Client: What surface of the target does the binder cover?

Consultant: A largely helical patch of a metal-dependent transcriptional regulator from Bacteroidota, where hydrophobic side chains lie among charged and polar ones. The starting design, a 76-residue minibinder, lays two helices across it.

Client: Here is the target: MVIRKHRLTEMFLVKKMGFGWEEVHEIAEQIEHIHSPKFFERMDEMMGHPTVDPHGSPIPDKMGRIQEVSYFTLSKCKTGQIVNLAALTNSSMEFLEFLNSRDLRLGIELQVISIEPYDQSMVVSFEGHPSETLSEKVCDRLLVRLVG

And here is the starting binder: MSRRERRRRLRRRFKRVLKKILELKKERLRRQRRRRRNGGEGGDEEDEEEDEEIDERLRYYQQELQDLFEAALDEF

Folding the sequences together gives this model.
């Protein structure tokens, strides 16, 4: 199961080896291709059977089951909603570097302050950033869960 | 050598080996593109030898990356 191998490897690289989430995709591709399957079960056990990777994507278990989660894009939120940043629609290095530059990370709580009708950009508030403007393109890439 | 120092050395070697693999893959792609522009469907013996040399180096560094990953699993 290639997806499980890839995502377990990414999780190990970030959590145990201290790589940034923007750099692990290429490393995991090389490792998932060239090593023994027994490594992945050691990683799974060592990390306590993680259910999501560093980018919020589900890690299938040995039976191929995934934890079902309901996400929607930040771009579909309304003014005043409070959401948790849970996953990304893509995890390119460039996008992750952009998120790093704005101190956006998985697990943060965002409040939608306003939405610009002309271009659908959004102003959000989160820890340390009382007013951060995000383009519609960025908001389409951030997957969130409603908090309240 | 401390555990923290060993982990740092492993990370540095990972990045170095990965960089070499990526450079070799880019070189192979550049040669493939060059052959298409020159209208060649055929590889001659020189083309086959160049591809084999790159592939041998790729296999070497891919094995080294796997060995480093195995060492990292033992370290953690």
């Amino acid at each position: 199961m290639v997806i499980r191998k890839h995502r377990l490897t990414e999780m190990f690289l970030v959590k145990k080896m201290g790589f940034g989430w923007e750099e692990v995709h290429e490393i995991a591709e090389q490792i998932e291709h060239i090593h023994s399957p027994k490594f992945f079960e050691r990683m799974d056990e060592m990390m306590g059977h993680p259910t999501v990777d560093p980018h919020g994507s589900p890690i299938p278990d040995k039976m191929g089951r995934i934890q079902e989660v309901s996400y929607f894009t930040l771009s579909k939120c309304k003014t005043g909603q409070i959401v948790n940043l849970a996953a990304l629609t893509n995890s390119s290095m460039e996008f992750l570097e952009f998120l790093n530059s704005r101190d956006l990370r998985l697990g943060i709580e965002l409040q939608v302050i306003s939405i610009e009708p002309y271009d659908q950009s959004m102003v959000v508030s989160f820890e340390g950033h009382p007013s951060e403007t995000l383009s519609e393109k960025v908001c389409d890439r951030l997957l969130v869960r409603l908090v309240g | 050598m401390s555990r923290r120092e060993r982990r740092r050395r492993l990370r540095r070697r990972f990045k170095r080996v990965l960089k070499k693999i990526l450079e070799l893959k880019k070189e192979r792609l550049r040669r493939q593109r060059r052959r298409r522009r020159n209208g060649g469907e055929g590889g001659d013996e020189e083309d086959e030898e160049e591809d084999e040399e790159i592939d041998e180096r790729l296999r070497y560094y891919q094995q080294e990356l796997q060995d480093l990953f195995e060492a990292a699993l033992d370290e953690f």

Consultant: All the structures and outcomes we discuss are computed, not measured. Each candidate mutates the baseline, meaning the best binder so far.

Client: What about arginine in place of Lys15, alanine in place of Ile21 and leucine in place of Phe69?

Consultant: Together they are predicted to boost binding, and they form the new baseline. Arg15 keeps lysine's contacts with target Phe19 and Glu23, adding a hydrogen bond to the Gly18 backbone. Ala21 gives up a marginal contact. Leu69 still meets target Phe12, Ile31 and Phe39 but leaves His35 and Met43. No single mutation can be credited.

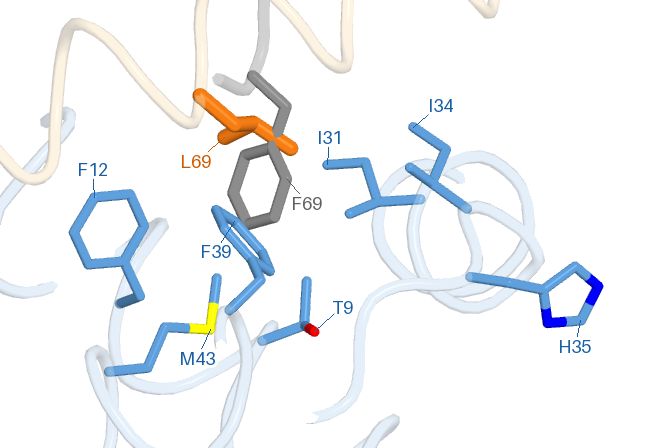
Leucine in place of Phe69 near target Phe12, Ile31 and Phe39, with the old side chain gray, the new one orange and target residues blue. Each close-up shows one of several predicted models, with close polar atoms joined by dashes; some don't hold up in repeat predictions, and the text doesn't count them.

Client: And arginine in place of Phe14, proline in place of Arg15 and methionine in place of Leu69?

Consultant: That is predicted to be severely damaging, with no reliable placement of the binder. Phe14 lies against target Leu13, Met17, Phe19 and Ile27, a poor setting for a charge, and proline could disrupt the first helix. The individual effects are unresolved.

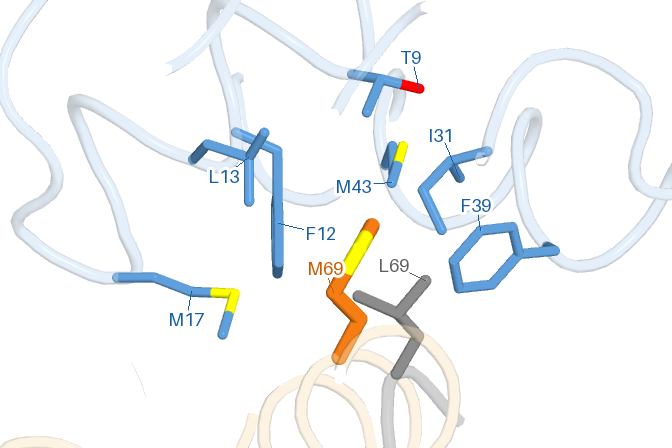
Methionine in place of Leu69, with target Phe12, Ile31 and Phe39.

Client: Tryptophan in place of Arg11, asparagine in place of Gln66 and aspartate in place of Leu73?

Consultant: These are expected to hurt badly, and no trustworthy complex emerges. Leu73 nestles among target Phe12, Phe39, Arg42, Met43 and Met46, where burying aspartate is probably costly. Losing Arg11's hydrogen bond to the target's Lys16 backbone may also matter.

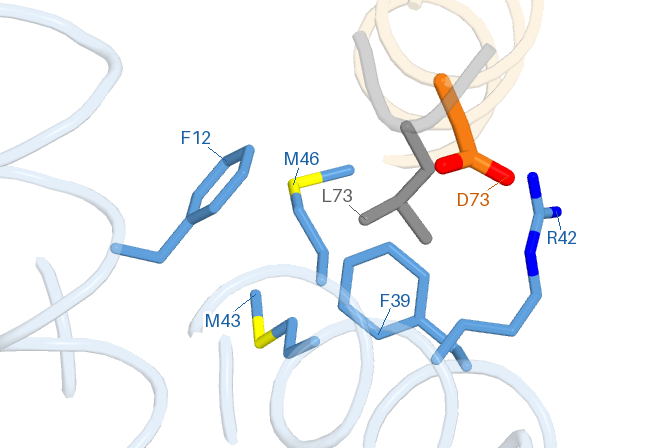
Aspartate in place of Leu73, overlaid on the baseline pose beside target Phe12, Phe39 and Met43.

Client: How does methionine in place of Leu73 fare alone?

Consultant: It is predicted to be tolerated, without real gain, so the baseline stays. Methionine, also hydrophobic, reaches the same target residues, although binder Phe76 loses touch with target Met46.

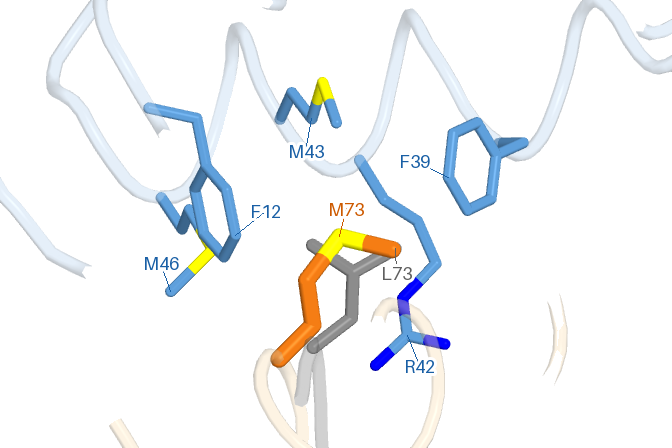
Methionine in place of Leu73 among target Phe12, Phe39, Arg42, Met43 and Met46.

Client: Asparagine in place of Lys26?

Consultant: Predicted binding is essentially unchanged, and Lys26 stays. It only grazes target Glu26, and asparagine makes no lasting contact, so little seems to be at stake.

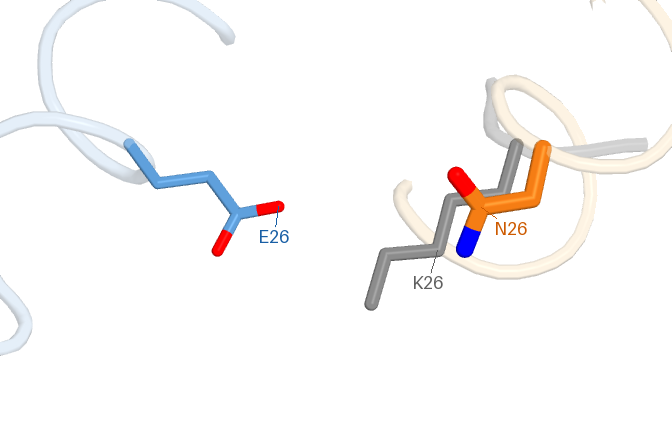
Asparagine in place of Lys26, near target Glu26.

Client: What does arginine in place of Gln66 do?

Consultant: It is expected neither to help nor to hurt. Arginine keeps the contact with target Ile34 and adds His35, while binder Phe76 slips off target Met46. The baseline keeps glutamine.

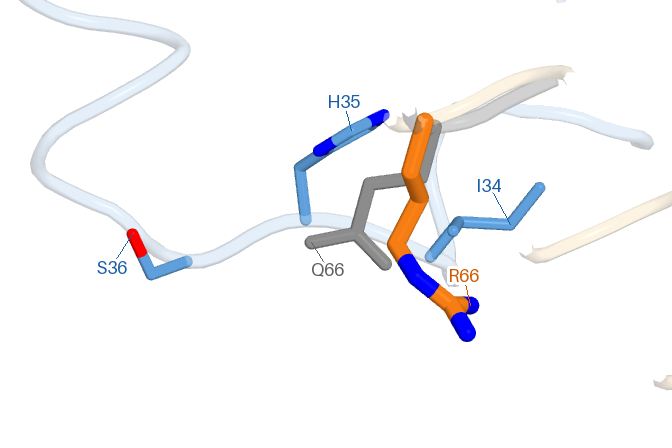
Arginine in place of Gln66, by target Ile34, His35 and Ser36.

Client: Methionine in place of Arg11, asparagine in place of Leu73 and valine in place of Phe76?

Consultant: The set is predicted to destabilize the complex greatly, leaving its arrangement uncertain. Polar asparagine replaces leucine in a hydrophobic hollow, Arg11's hydrogen-bonding group disappears, and valine has less reach than Phe76 toward target Lys16, Met17 and Met46. Any of these could contribute.

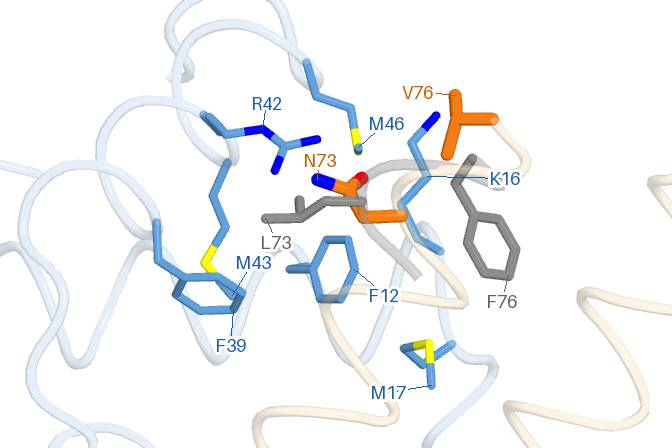
Asparagine in place of Leu73 and valine in place of Phe76, overlaid on the baseline pose near target Phe12, Met17 and Met46.

Client: Tyrosine in place of Leu10, with lysine in place of Arg15?

Consultant: The pair is predicted to diminish binding and is dropped. Tyrosine rests on target Met17, which leucine only brushes, but Lys15 keeps just Phe19, losing the links to target Gly18 and Glu23. Binder Leu73 also leaves target Phe12. Those losses may outweigh the gain.

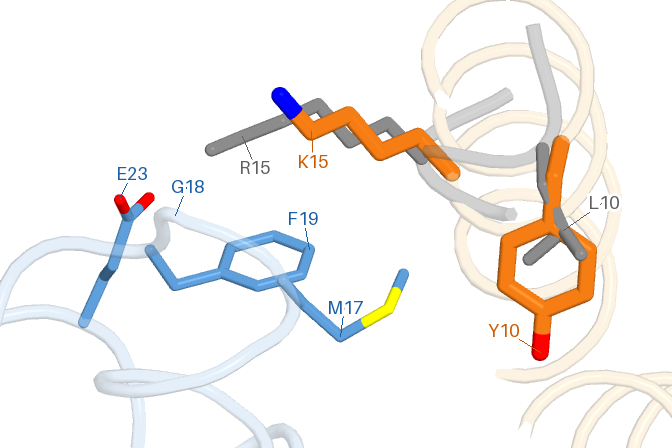
Tyrosine in place of Leu10 and lysine in place of Arg15, with target Met17, Gly18, Phe19 and Glu23.

Client: Isoleucine in place of Phe14?

Consultant: A large boost in binding is predicted, making this the baseline. Isoleucine keeps target Phe19 and Ile27 but gives up Leu13 and Met17. Binder Arg7, Arg11 and Leu18 gain contacts with target Met17, Phe19 and Glu26, respectively, though the hydrogen bonds from Arg11 and Arg15 to the target backbone go. Perhaps the smaller hydrophobic side chain lets the helix settle better.

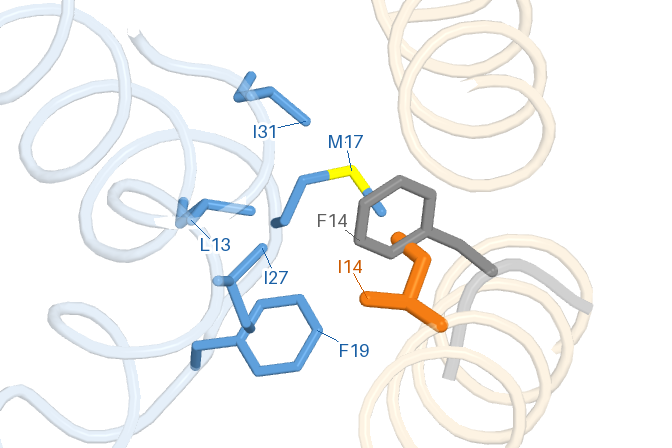
Isoleucine in place of Phe14, with target Leu13, Met17, Phe19, Ile27 and Ile31.

Client: Phenylalanine in place of Leu65?

Consultant: That is expected to hurt substantially. The ring trades target Gln30 for Ile27 and Ile31, while binder Arg7, Ile14 and Leu18 each lose contact with part of the target. Its bulk may push the first helix aside.

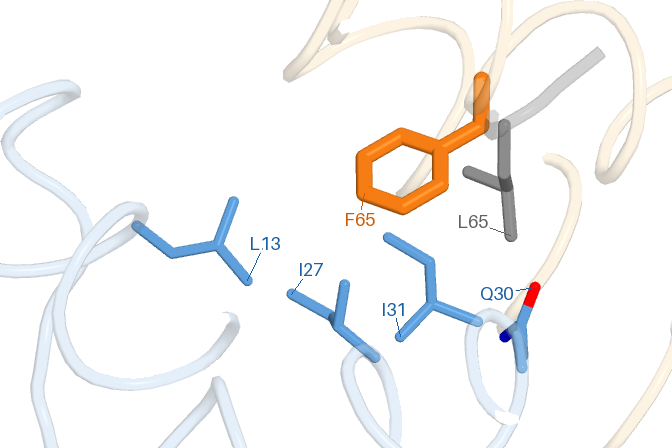
Phenylalanine in place of Leu65, near target Ile27, Gln30 and Ile31.

Client: Arginine in place of Lys26?

Consultant: The swap is predicted to be neutral and is not carried forward. Neither side chain steadily touches the target.

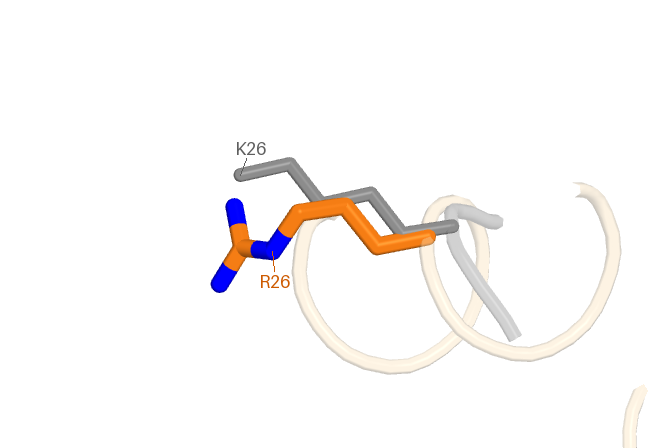
Arginine in place of Lys26, with no target residue close enough to show.

Client: And tryptophan in place of Leu73?

Consultant: It is predicted to destabilize the complex. Tryptophan keeps most of leucine's partners but misses target Met43, and binder Leu65 takes over target Ile31 from Leu69. The hollow may be too tight for so large a ring.

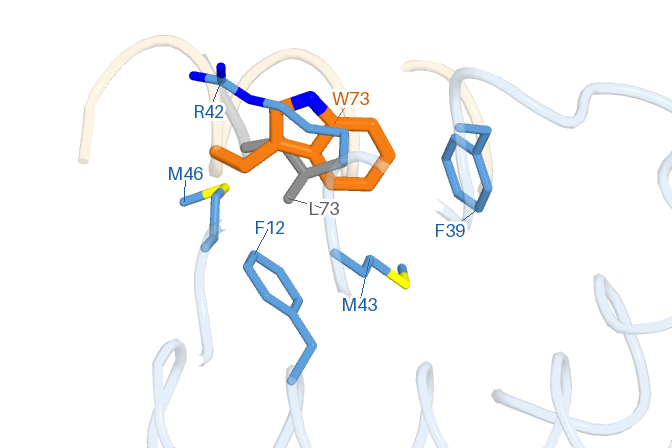
Tryptophan in place of Leu73, among target Phe12, Phe39, Met43 and Met46.

Client: Tyrosine in place of Gln62, plus valine in place of Gln66?

Consultant: Predicted binding diminishes sharply. Tyrosine preserves the hydrogen bond to target Gln30, whereas valine holds Ile34 but loses Phe39, and binder Arg7 leaves target Met17. These modest changes don't fully explain the drop.

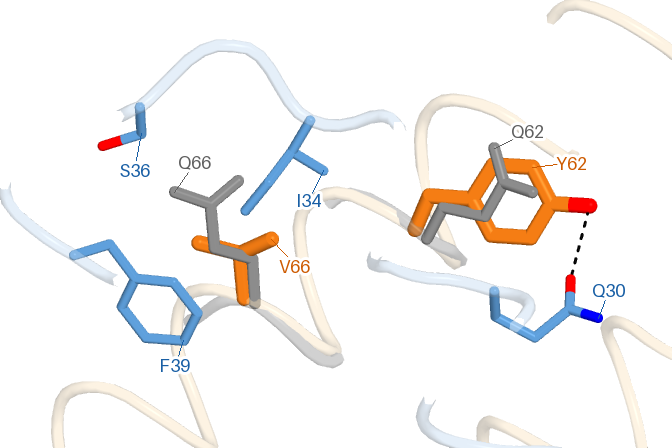
Tyrosine in place of Gln62 and valine in place of Gln66, with target Gln30, Ile34 and Phe39.

Client: Arginine in place of Ile14, with glutamate in place of Leu65?

Consultant: They are predicted to be very damaging, with no dependable binding arrangement. Both put charges where hydrophobic side chains meet the target, Ile14 at Phe19 and Ile27 and Leu65 at Gln30. The cost of shedding water around those charges is a plausible cause.

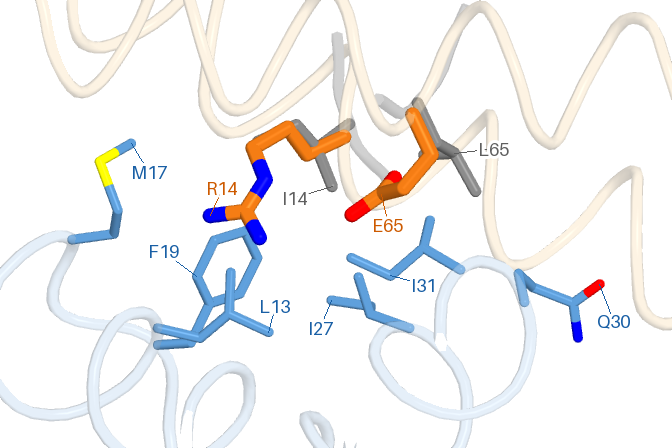
Arginine in place of Ile14 and glutamate in place of Leu65, overlaid on the baseline pose near target Phe19, Ile27 and Gln30.

Client: Methionine in place of both Gln66 and Leu73?

Consultant: This is predicted to stabilize the complex, and it becomes the baseline. Met66 adds target Ile31 to Ile34 and Phe39. Met73 keeps leucine's partners and gains a backbone hydrogen bond with target Arg42. Met73 alone looks neutral on an earlier baseline, which hints at Met66, but this pair doesn't isolate it.

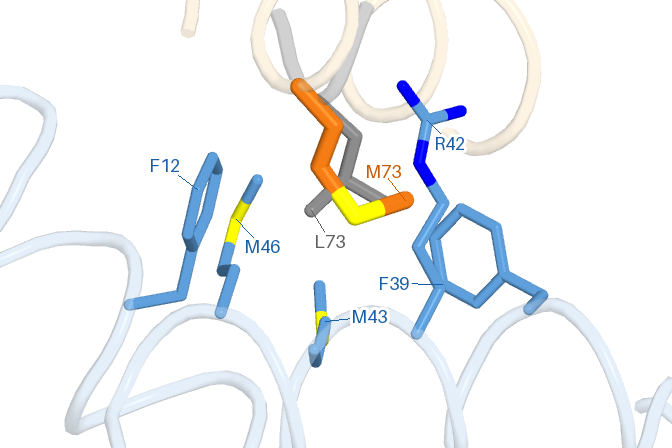
Methionine in place of Leu73, with target Phe12, Phe39, Arg42, Met43 and Met46.

Client: Lysine in place of Arg15, by itself?

Consultant: It is predicted to be tolerated, with no advantage, so arginine stays. Both lie against target Phe19 and form a salt bridge with Glu23. That bridge is missing when lysine accompanies Tyr10, suggesting that context matters.

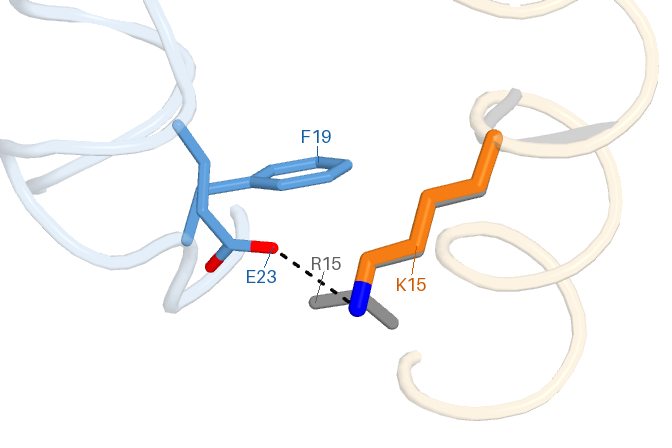
Lysine in place of Arg15, beside target Phe19 and Glu23.

Client: Proline in place of Leu65?

Consultant: Expect it to hurt greatly. The position loses target Gln30 and Ile31, while binder Arg7 and Leu10 leave target Met17 and Ile14 leaves Ile27. Proline lacks a backbone amide hydrogen and probably distorts the second helix.

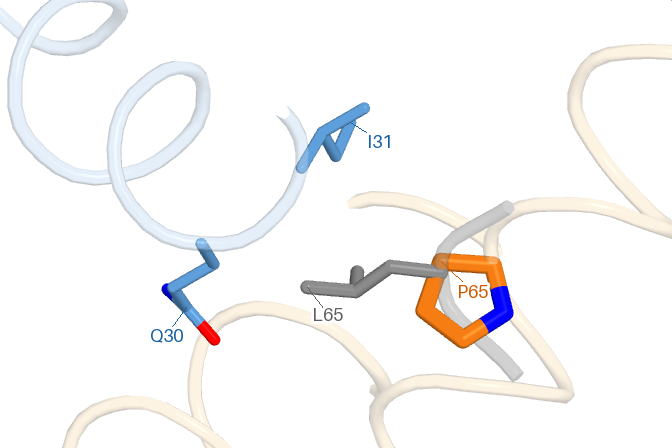
Proline in place of Leu65, near target Gln30 and Ile31.

Client: Which design comes out best overall?

Consultant: The one carrying Ile14, Arg15, Ala21, Met66, Leu69 and Met73, which is predicted to bind far better than the start: MSRRERRRRLRRRIRRVLKKALELKKERLRRQRRRRRNGGEGGDEEDEEEDEEIDERLRYYQQELMDLLEAAMDEF

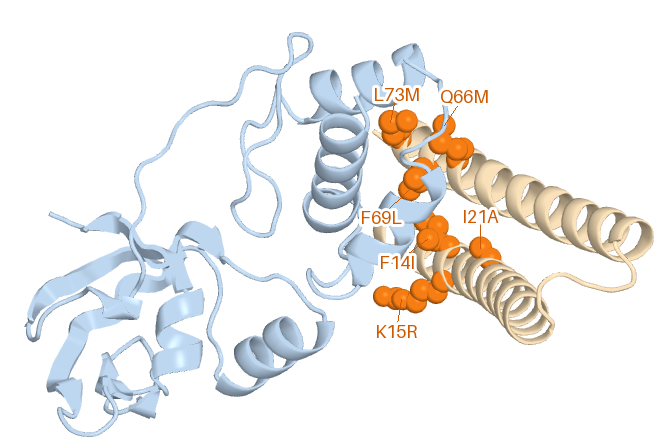
The final complex, with the target pale blue, the binder pale orange and side chains that differ from the start as orange spheres.

Client: So what does this target want from a binder?

Consultant: The predictions favor medium-sized hydrophobic side chains at the core. On the first helix, that means isoleucine at 14 against target Phe19 and Ile27, the clearest single gain. On the second, it means leucine at 65 against target Gln30 and Ile31, and leucine or methionine at 73 in the hollow around Phe12, Phe39, Met43 and Met46. Binder Met66 and Leu69 fit this pattern, though each arrives with other mutations.

Around that core, the modelled interface uses arginine or lysine at 15 to pair with target Glu23. Binder Arg7 and Arg11 hydrogen-bond to the target backbone, Gln62 to target Gln30 and His33, and Asp74 pairs with target Arg42. Position 26 seems to matter little.

The predictions argue against aromatic rings at 14, 65 and 73, and against proline within the helices. Charged or polar replacements at those core positions also look unfavorable, although that evidence comes only from combined mutations.